# Mutating a minibinder against the copper chaperone PCu(A)C

The target was the copper chaperone PCu(A)C from Pseudomonadota.

Target sequence: MWRKLFCVSLLLAGNAWAGANDVIVDKVWLRESVPGQTSVTVQMNLTVNKAARLLSVSSPVAAAGEIQDVVMRKGKLQTGKVDSIRLNAHSTTLFGTRGMYLALVGLKQPLNAGDHIPLSLVLESGGKTFTVDTSAEVRALELSYQHYNDPTVKDHR

Starting binder sequence: SLTEEEKLIIKAVKKSISALKNKKSKNKKEAIKELEELINKLAEFDSDTAFQFALESLVVVKQVKAD

All structures and binding outcomes here were predicted from models of the interface, not measured.

1. Carrying Q52N and K62F, the modelled complex appeared far less stable than that of the starting design, the first incumbent. Both positions lay on binder helix 3, where Gln52 had hydrogen-bonded to and rested against target Gln43, and Lys62 had hydrogen-bonded to target Thr79. Asparagine has a shorter reach than glutamine, and a phenylalanine side chain cannot form such a bond, so both links may have suffered. The variant could not be placed reliably on the target, and neither mutation could be blamed alone.

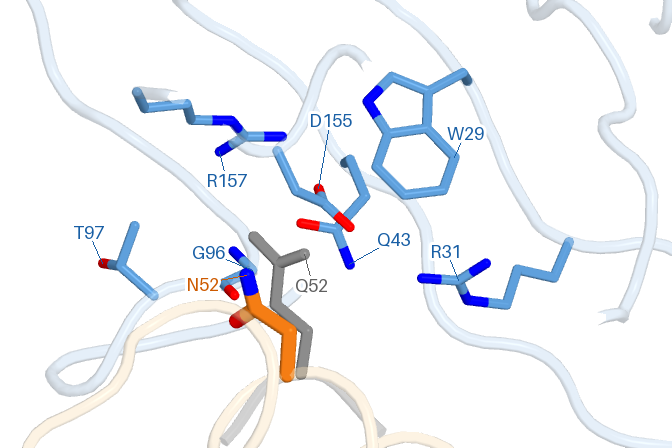
Q52N laid onto the earlier design's pose near target Arg31, Gln43 and Gly96, with the old side chain in gray, the new one in orange and target residues in blue. Here and below, any dashes link polar atoms that lie close in one sampled model; a bond that most other predictions lack is treated as absent in the text.

2. The predicted effect of K7I with F51Q on binding was unfavorable. Lys7 on binder helix 1 had made no steady contact, whereas Phe51 on helix 3 had nestled against target Val70, Leu77, Thr97 and Arg98. Replacing an aromatic ring with a polar amide beside this partly hydrophobic patch seemed the likelier cause, but the mutations were not separated and the variant's pose was uncertain.

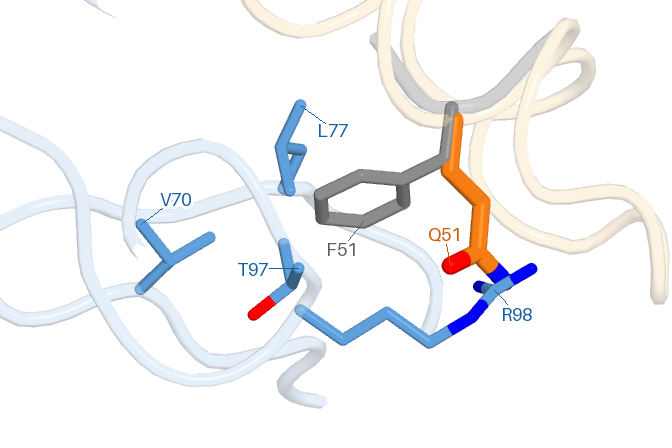
F51Q laid onto the earlier design's pose, with target Val70, Leu77, Thr97 and Arg98.

3. Introducing K11L brought a decline in predicted binding. Neither lysine nor leucine at this helix 1 position held a steady contact with the target. Elsewhere, binder Lys14 lost its hydrogen bond to the backbone of target Leu143, and binder Val59 came away from target Tyr101. The cost may have been indirect, since contacts at the mutated site did not explain it.

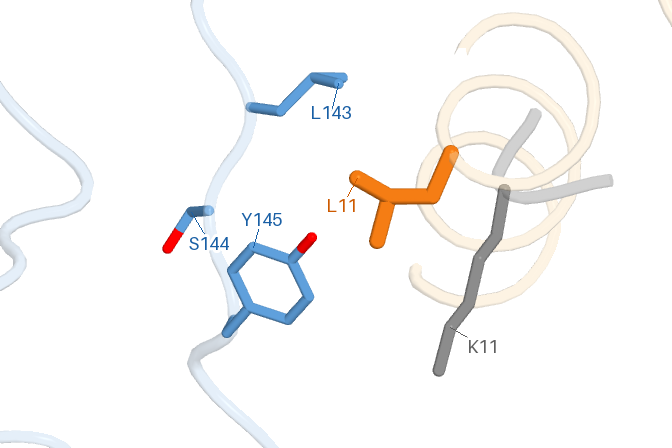
K11L with target Leu143, Ser144 and Tyr145.

4. In the T49H variant, binding was predicted to be weaker than in the incumbent. Thr49 on binder helix 3 had no steady partner, and histidine only grazed target Arg31. Binder Phe53 gained packing against that arginine, but binder Lys14 lost its bond to the target Leu143 backbone and binder Val59 lost touch with target Thr41. The bulkier ring may have disturbed more than it added.

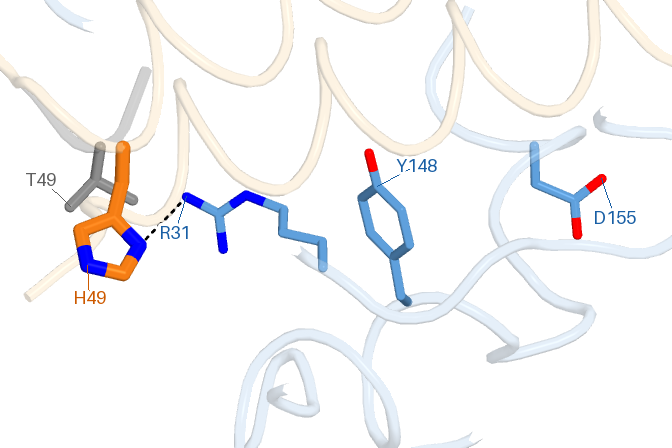
T49H with target Arg31, Tyr148 and Asp155.

5. With K62H, the modelled complex looked less stable than the incumbent's. No dependable pose emerged, so the explanation remained tentative: histidine, shorter than lysine and mostly uncharged, may have been unable to keep the hydrogen bond from binder position 62 to target Thr79.

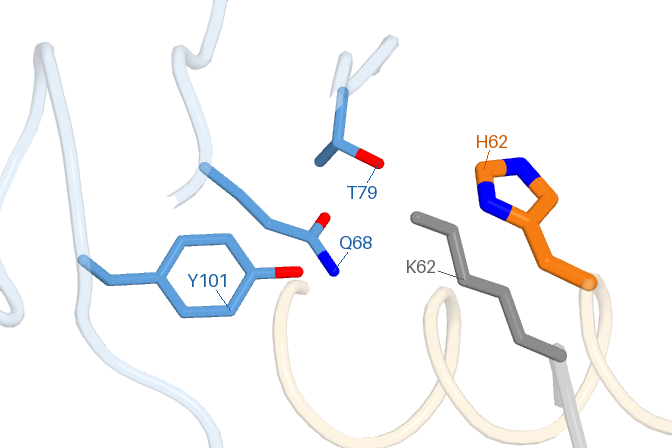
K62H with target Gln68, Thr79 and Tyr101.

6. Together, K14F and Q63R had an unfavorable computed effect on binding. On binder helix 1, Phe14 lay against target Val34, giving up the lysine's packing and backbone hydrogen bond at target Leu143. On helix 3, Gln63 had hydrogen-bonded to the backbones of target Gly36 and Thr38 and to the Thr38 side chain. Arginine instead formed a salt bridge with target Glu66 and touched target Val105. The new contacts apparently did not repay the lost ones, though each mutation's share was unknown.

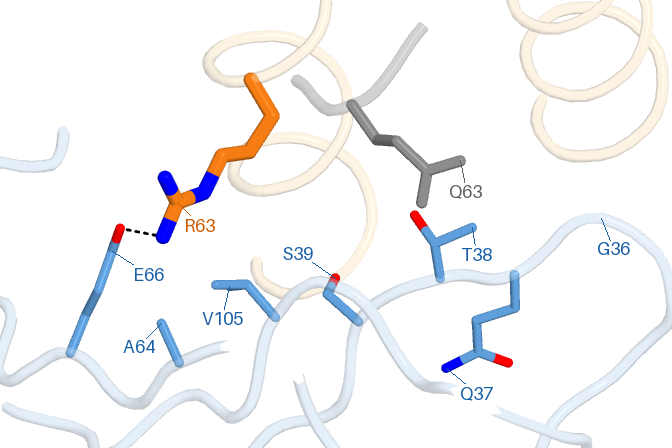
Q63R with target Gly36, Thr38, Glu66 and Val105.

7. Introducing V59N gave a large improvement in predicted binding, and this variant became the incumbent. Val59 on binder helix 3 had sat against target Ser39, Thr41 and Tyr101, all of which carry hydroxyl groups. Asparagine stayed against Ser39 and hydrogen-bonded to both it and target Gln68, suggesting that this polar spot suited an amide better than a hydrocarbon. The pose also shifted. Binder Lys7 reached target Leu143 and binder Thr49 hydrogen-bonded to target Arg31, while binder Glu56 lost its salt bridge to that arginine and binder Phe51 left target Thr97. Some of the gain may have come from this rearrangement.

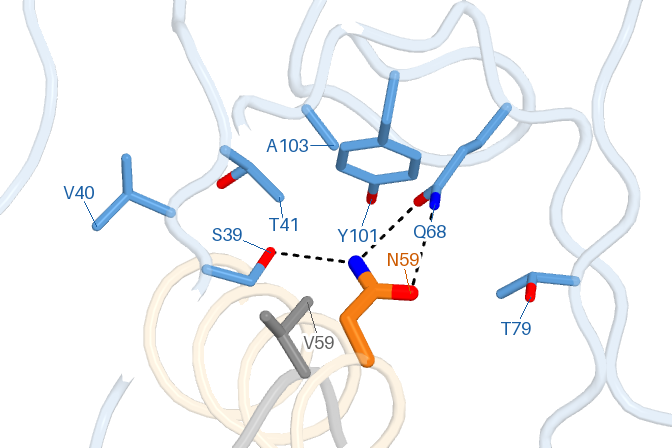
V59N with target Ser39, Thr41, Gln68 and Tyr101.

8. In the E56V variant, predicted binding was far weaker than in the new incumbent. In the shifted pose, Glu56 on binder helix 3 had hydrogen-bonded to target Gln37 and to both the side chain and backbone of target Thr41, while packing against Val40 and Thr41. Valine managed only a packing contact with Gln37, and binder Lys7 and Thr49 lost packing as well. Removing the carboxylate that accepted those hydrogen bonds was the probable cause.

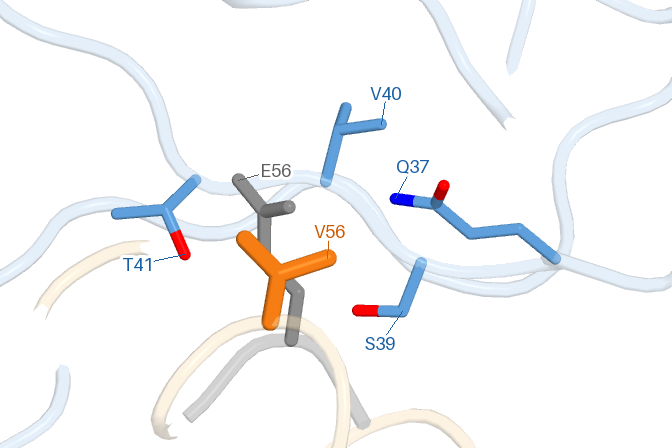
E56V with target Gln37, Ser39, Val40 and Thr41.

9. Carrying L58F, the complex was predicted to be less stable than the incumbent's. Leu58 on binder helix 3 had lain along target Leu77 and Gln78, and phenylalanine kept Leu77 but exchanged Gln78 for Thr79. Binder Glu44 gained contact with target Met72, while binder Leu2 lost target Glu142. The rigid ring may have fitted this strand less well, although the contacts gave no clear reason.

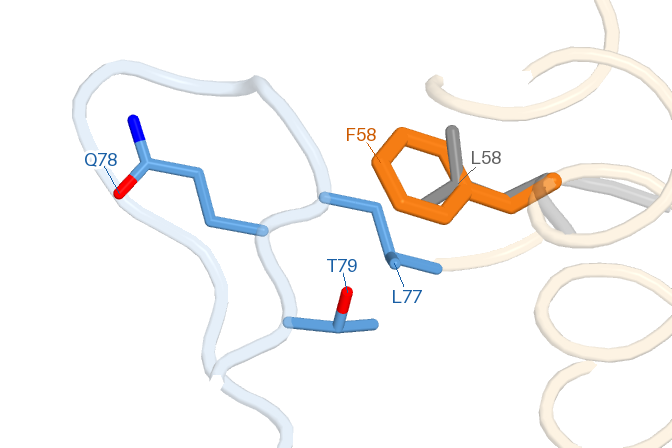
L58F with target Leu77, Gln78 and Thr79.

10. The computed effect of V60L on binding was about nil, and the mutation was not kept. Val60 on binder helix 3 had touched target Gln37. Leucine touched the neighboring Thr38 instead, and binder Ile39 picked up target Leu77. This target loop seemed to tolerate a larger aliphatic side chain without rewarding it.

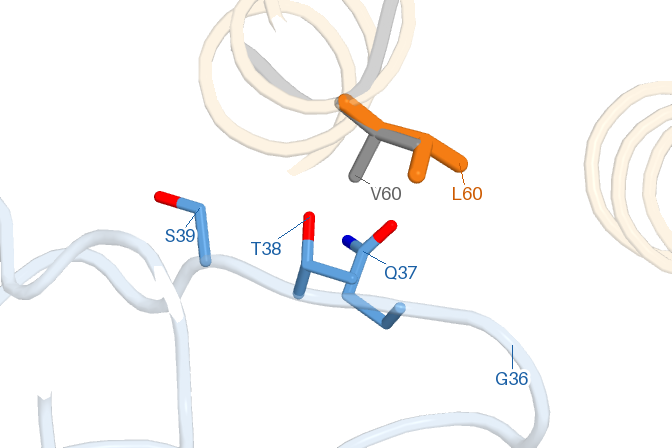
V60L with target Gly36, Gln37, Thr38 and Ser39.

11. Introducing E56F led to a steep decline in predicted binding. The variant's position on the target was too uncertain to assign contacts. A phenyl ring cannot reproduce the glutamate's hydrogen bonds to target Gln37 and Thr41, and extra hydrophobic bulk was apparently no substitute.

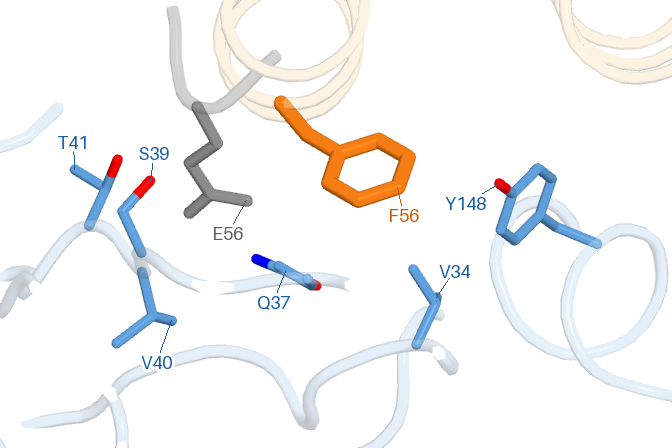
E56F with target Val34, Gln37, Val40 and Thr41.

12. In the E56W variant, the modelled association was far weaker than in the incumbent. Tryptophan found packing against target Arg31, Val34 and Leu141 in a shifted pose, but made none of the glutamate's hydrogen bonds. Binder Glu44 gained target Met72, and binder Gln63 bonded to the target Gly36 backbone. Meanwhile, binder Leu2 left target Glu142, and binder Lys7 and Ile10 left target Leu143. The large ring seemed to find room only at the expense of existing contacts.

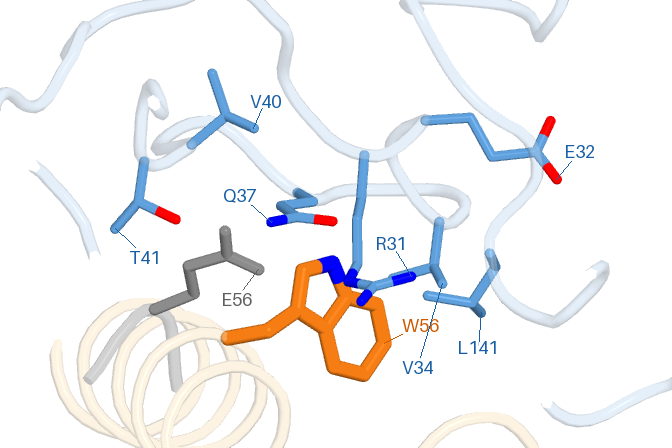
E56W with target Arg31, Val34, Thr41 and Leu141.

13. With K11E and F45M, the modelled complex appeared about as stable as the incumbent's, and neither mutation was carried forward. Binder Lys11 had only brushed target Leu143, and glutamate had no steady partner. Nor did phenylalanine or methionine at binder loop position 45. New contacts from binder Lys21 to the target Gly36 backbone and from binder Glu44 to target Met72 may have offset the packing lost by binder Leu2 and Lys7.

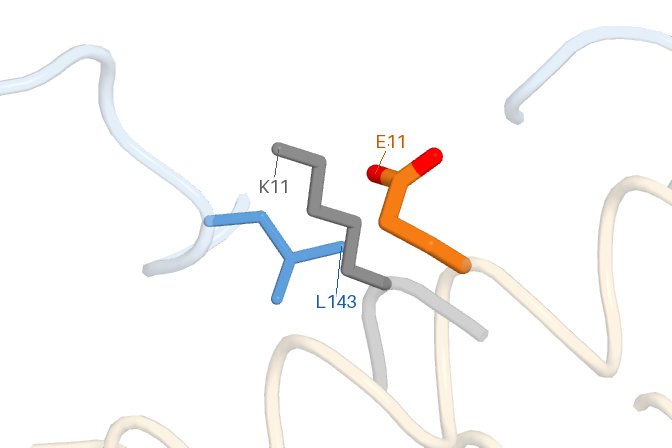
K11E with target Leu143.

14. The predicted effect of A54T on binding was strongly unfavorable. Alanine and threonine at this helix 3 position both made only glancing contact with target Leu77, but the surroundings changed. Asn40 on binder helix 2 lost its packing against target Lys76 and its hydrogen bond to the Leu77 backbone, and binder Leu55 left target Thr41. A new salt bridge from binder Asp46 to target Arg98 and a hydrogen bond from binder Asn59 to target Thr79 did not compensate. Threonine, larger and less suited to helices, may have altered how the binder's own helices sat together.

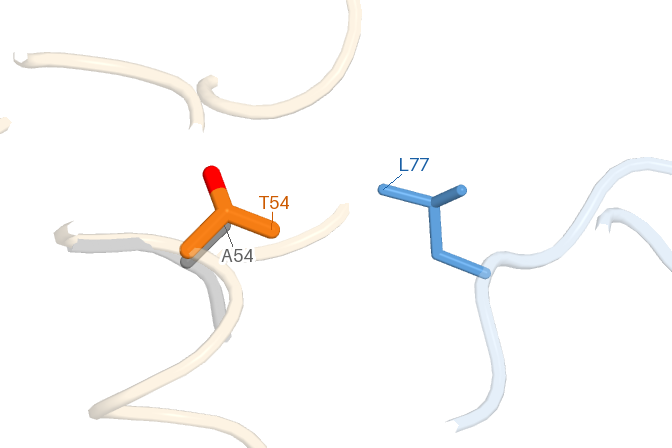
A54T with target Leu77.

15. Introducing E56R produced a large drop in predicted binding, with no trustworthy pose. Arginine is polar, but it is longer than glutamate, opposite in charge, and a hydrogen-bond donor. The result suggested that the site at target Gln37 and Thr41 called for an acceptor, and that polarity alone was insufficient.

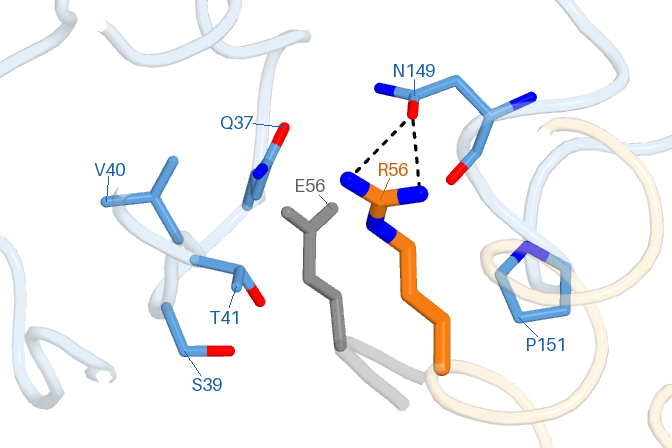
E56R with target Gln37, Ser39, Val40 and Thr41.

16. In the E56H variant, binding was computed to be far weaker than in the incumbent. Histidine scarcely reached target Gln37 and Ser39, and the glutamate's hydrogen bonds were gone. Binder Leu2, Lys7 and Ile10 also lost their contacts with target Glu142 and Leu143. Although histidine can accept a hydrogen bond, its ring apparently could not stand in for two carboxylate oxygens.

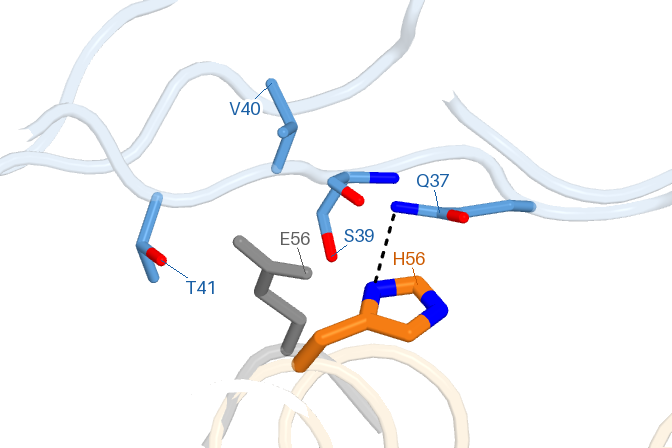
E56H with target Gln37, Ser39, Val40 and Thr41.

17. Carrying K7V, the modelled complex appeared more stable than the incumbent's, and the mutation was kept alongside V59N. Lys7 on binder helix 1 had leaned on target Leu143, whereas valine met both Leu143 and Tyr145. Binder Glu4 also gained contact with that tyrosine, while binder Leu2 lost target Glu142. A compact nonpolar side chain probably matched these hydrophobic loop residues better than a flexible, charged one.

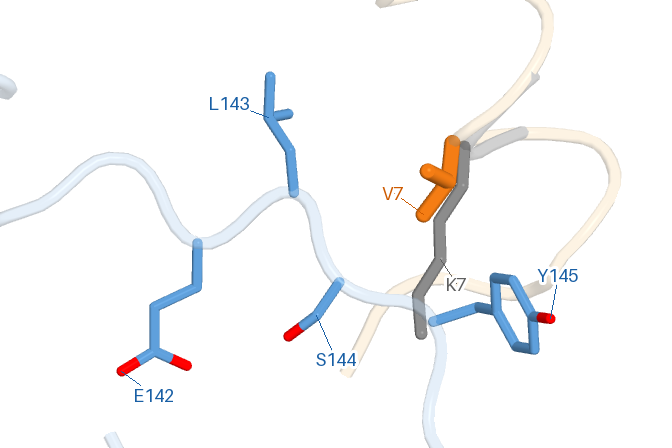
K7V with target Glu142, Leu143, Ser144 and Tyr145.

18. N59F had an unfavorable effect on predicted binding. Phenylalanine spread across target Ser39, Gln68, Thr79 and Ala103 but gave up the asparagine's hydrogen bonds to Ser39 and Gln68. The bonds from binder Gln52 to target Gln43 and from binder Gln63 to target Thr38 also disappeared, as did the packing of binder Leu58 against target Gln78. As with the original valine, nonpolar contact here seemed to be worth less than hydrogen bonding.

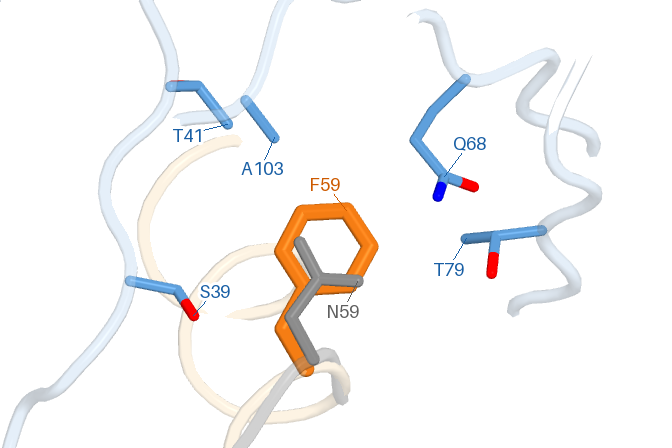
N59F with target Ser39, Gln68, Thr79 and Ala103.

19. Introducing L55V and V60T improved predicted binding, and both helix 3 mutations were kept. Binder Val55 retained the leucine's contacts with target Thr41 and Val70 but not those with Thr79 and Tyr101. Binder Thr60 stayed against target Gln37, as valine had, and added packing with target Thr38 and a hydrogen bond to its backbone. Binder Asn59 gained a bond to target Thr79, and binder Gln63 touched target Thr38 and bonded to the Gly106 backbone, while the backbone of binder Phe45 lost its bond to target Arg98. Threonine offers a hydroxyl on a valine-like shape, which plausibly suited this loop, but neither mutation was tested alone.

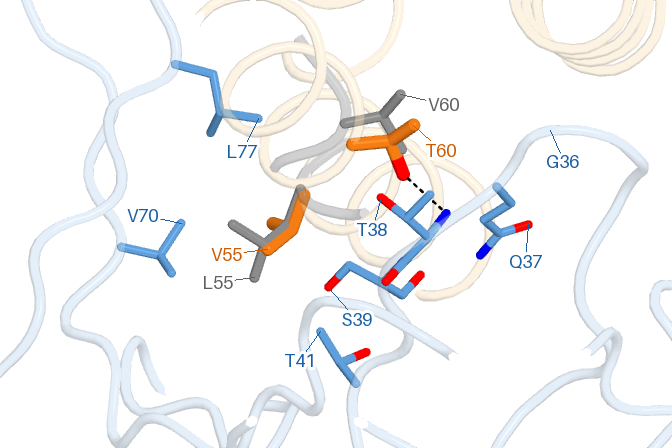
L55V and V60T with target Gln37, Thr38, Thr41 and Val70.

The best design overall carried K7V, L55V, V59N and V60T. It was predicted to bind far better than the starting design, and its interface was modelled with confidence.

Final binder sequence: SLTEEEVLIIKAVKKSISALKNKKSKNKKEAIKELEELINKLAEFDSDTAFQFAVESLNTVKQVKAD

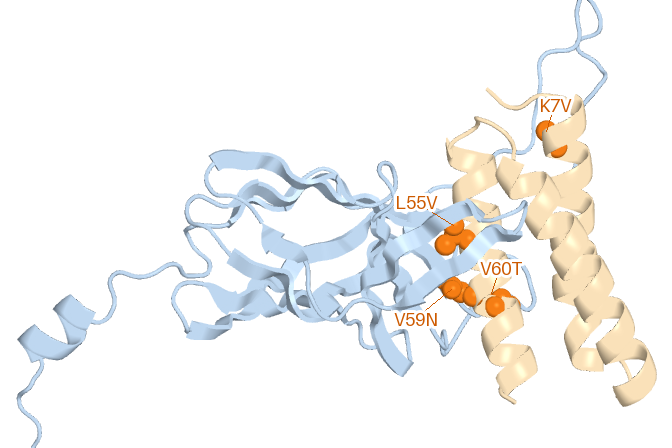
The whole final complex, with the target in pale blue, the binder in pale orange and the side chains that differ from the start as orange spheres.

The predictions favored a binder whose helix 3 offered well-placed hydrogen-bonding groups to the target segment from Gln37 to Thr41 and its neighbors. The clearest preferences were glutamate at binder position 56, facing target Gln37 and Thr41, and asparagine at 59, facing target Ser39, Gln68 and Thr79. In the final model, binder Thr60 and Gln63 extended this network to target Thr38, binder Lys62 held target Thr79, binder Thr49 and Gln52 engaged target Arg31, and Gln52 also bonded to target Gln43.

Nonpolar side chains were favored where the target itself was nonpolar. Binder Val7 and Ile10 met target Leu143, with the valine also reaching Tyr145. Binder Phe51, Val55 and Leu58 covered the patch at target Val70 and Leu77, beside the bond from binder Asn40 to the Leu77 backbone. Support for binder Val55 and Thr60 applied only to the pair.

The predictions argued most strongly against replacing binder Glu56, whether with an aliphatic, aromatic or basic residue, and against exchanging the small Ala54 for threonine. They also disfavored valine or phenylalanine at binder position 59, phenylalanine at 58, histidine at 49 or 62, and leucine at 11. On the polar part of this target, variants that traded hydrogen bonds for added bulk were consistently predicted to bind less well.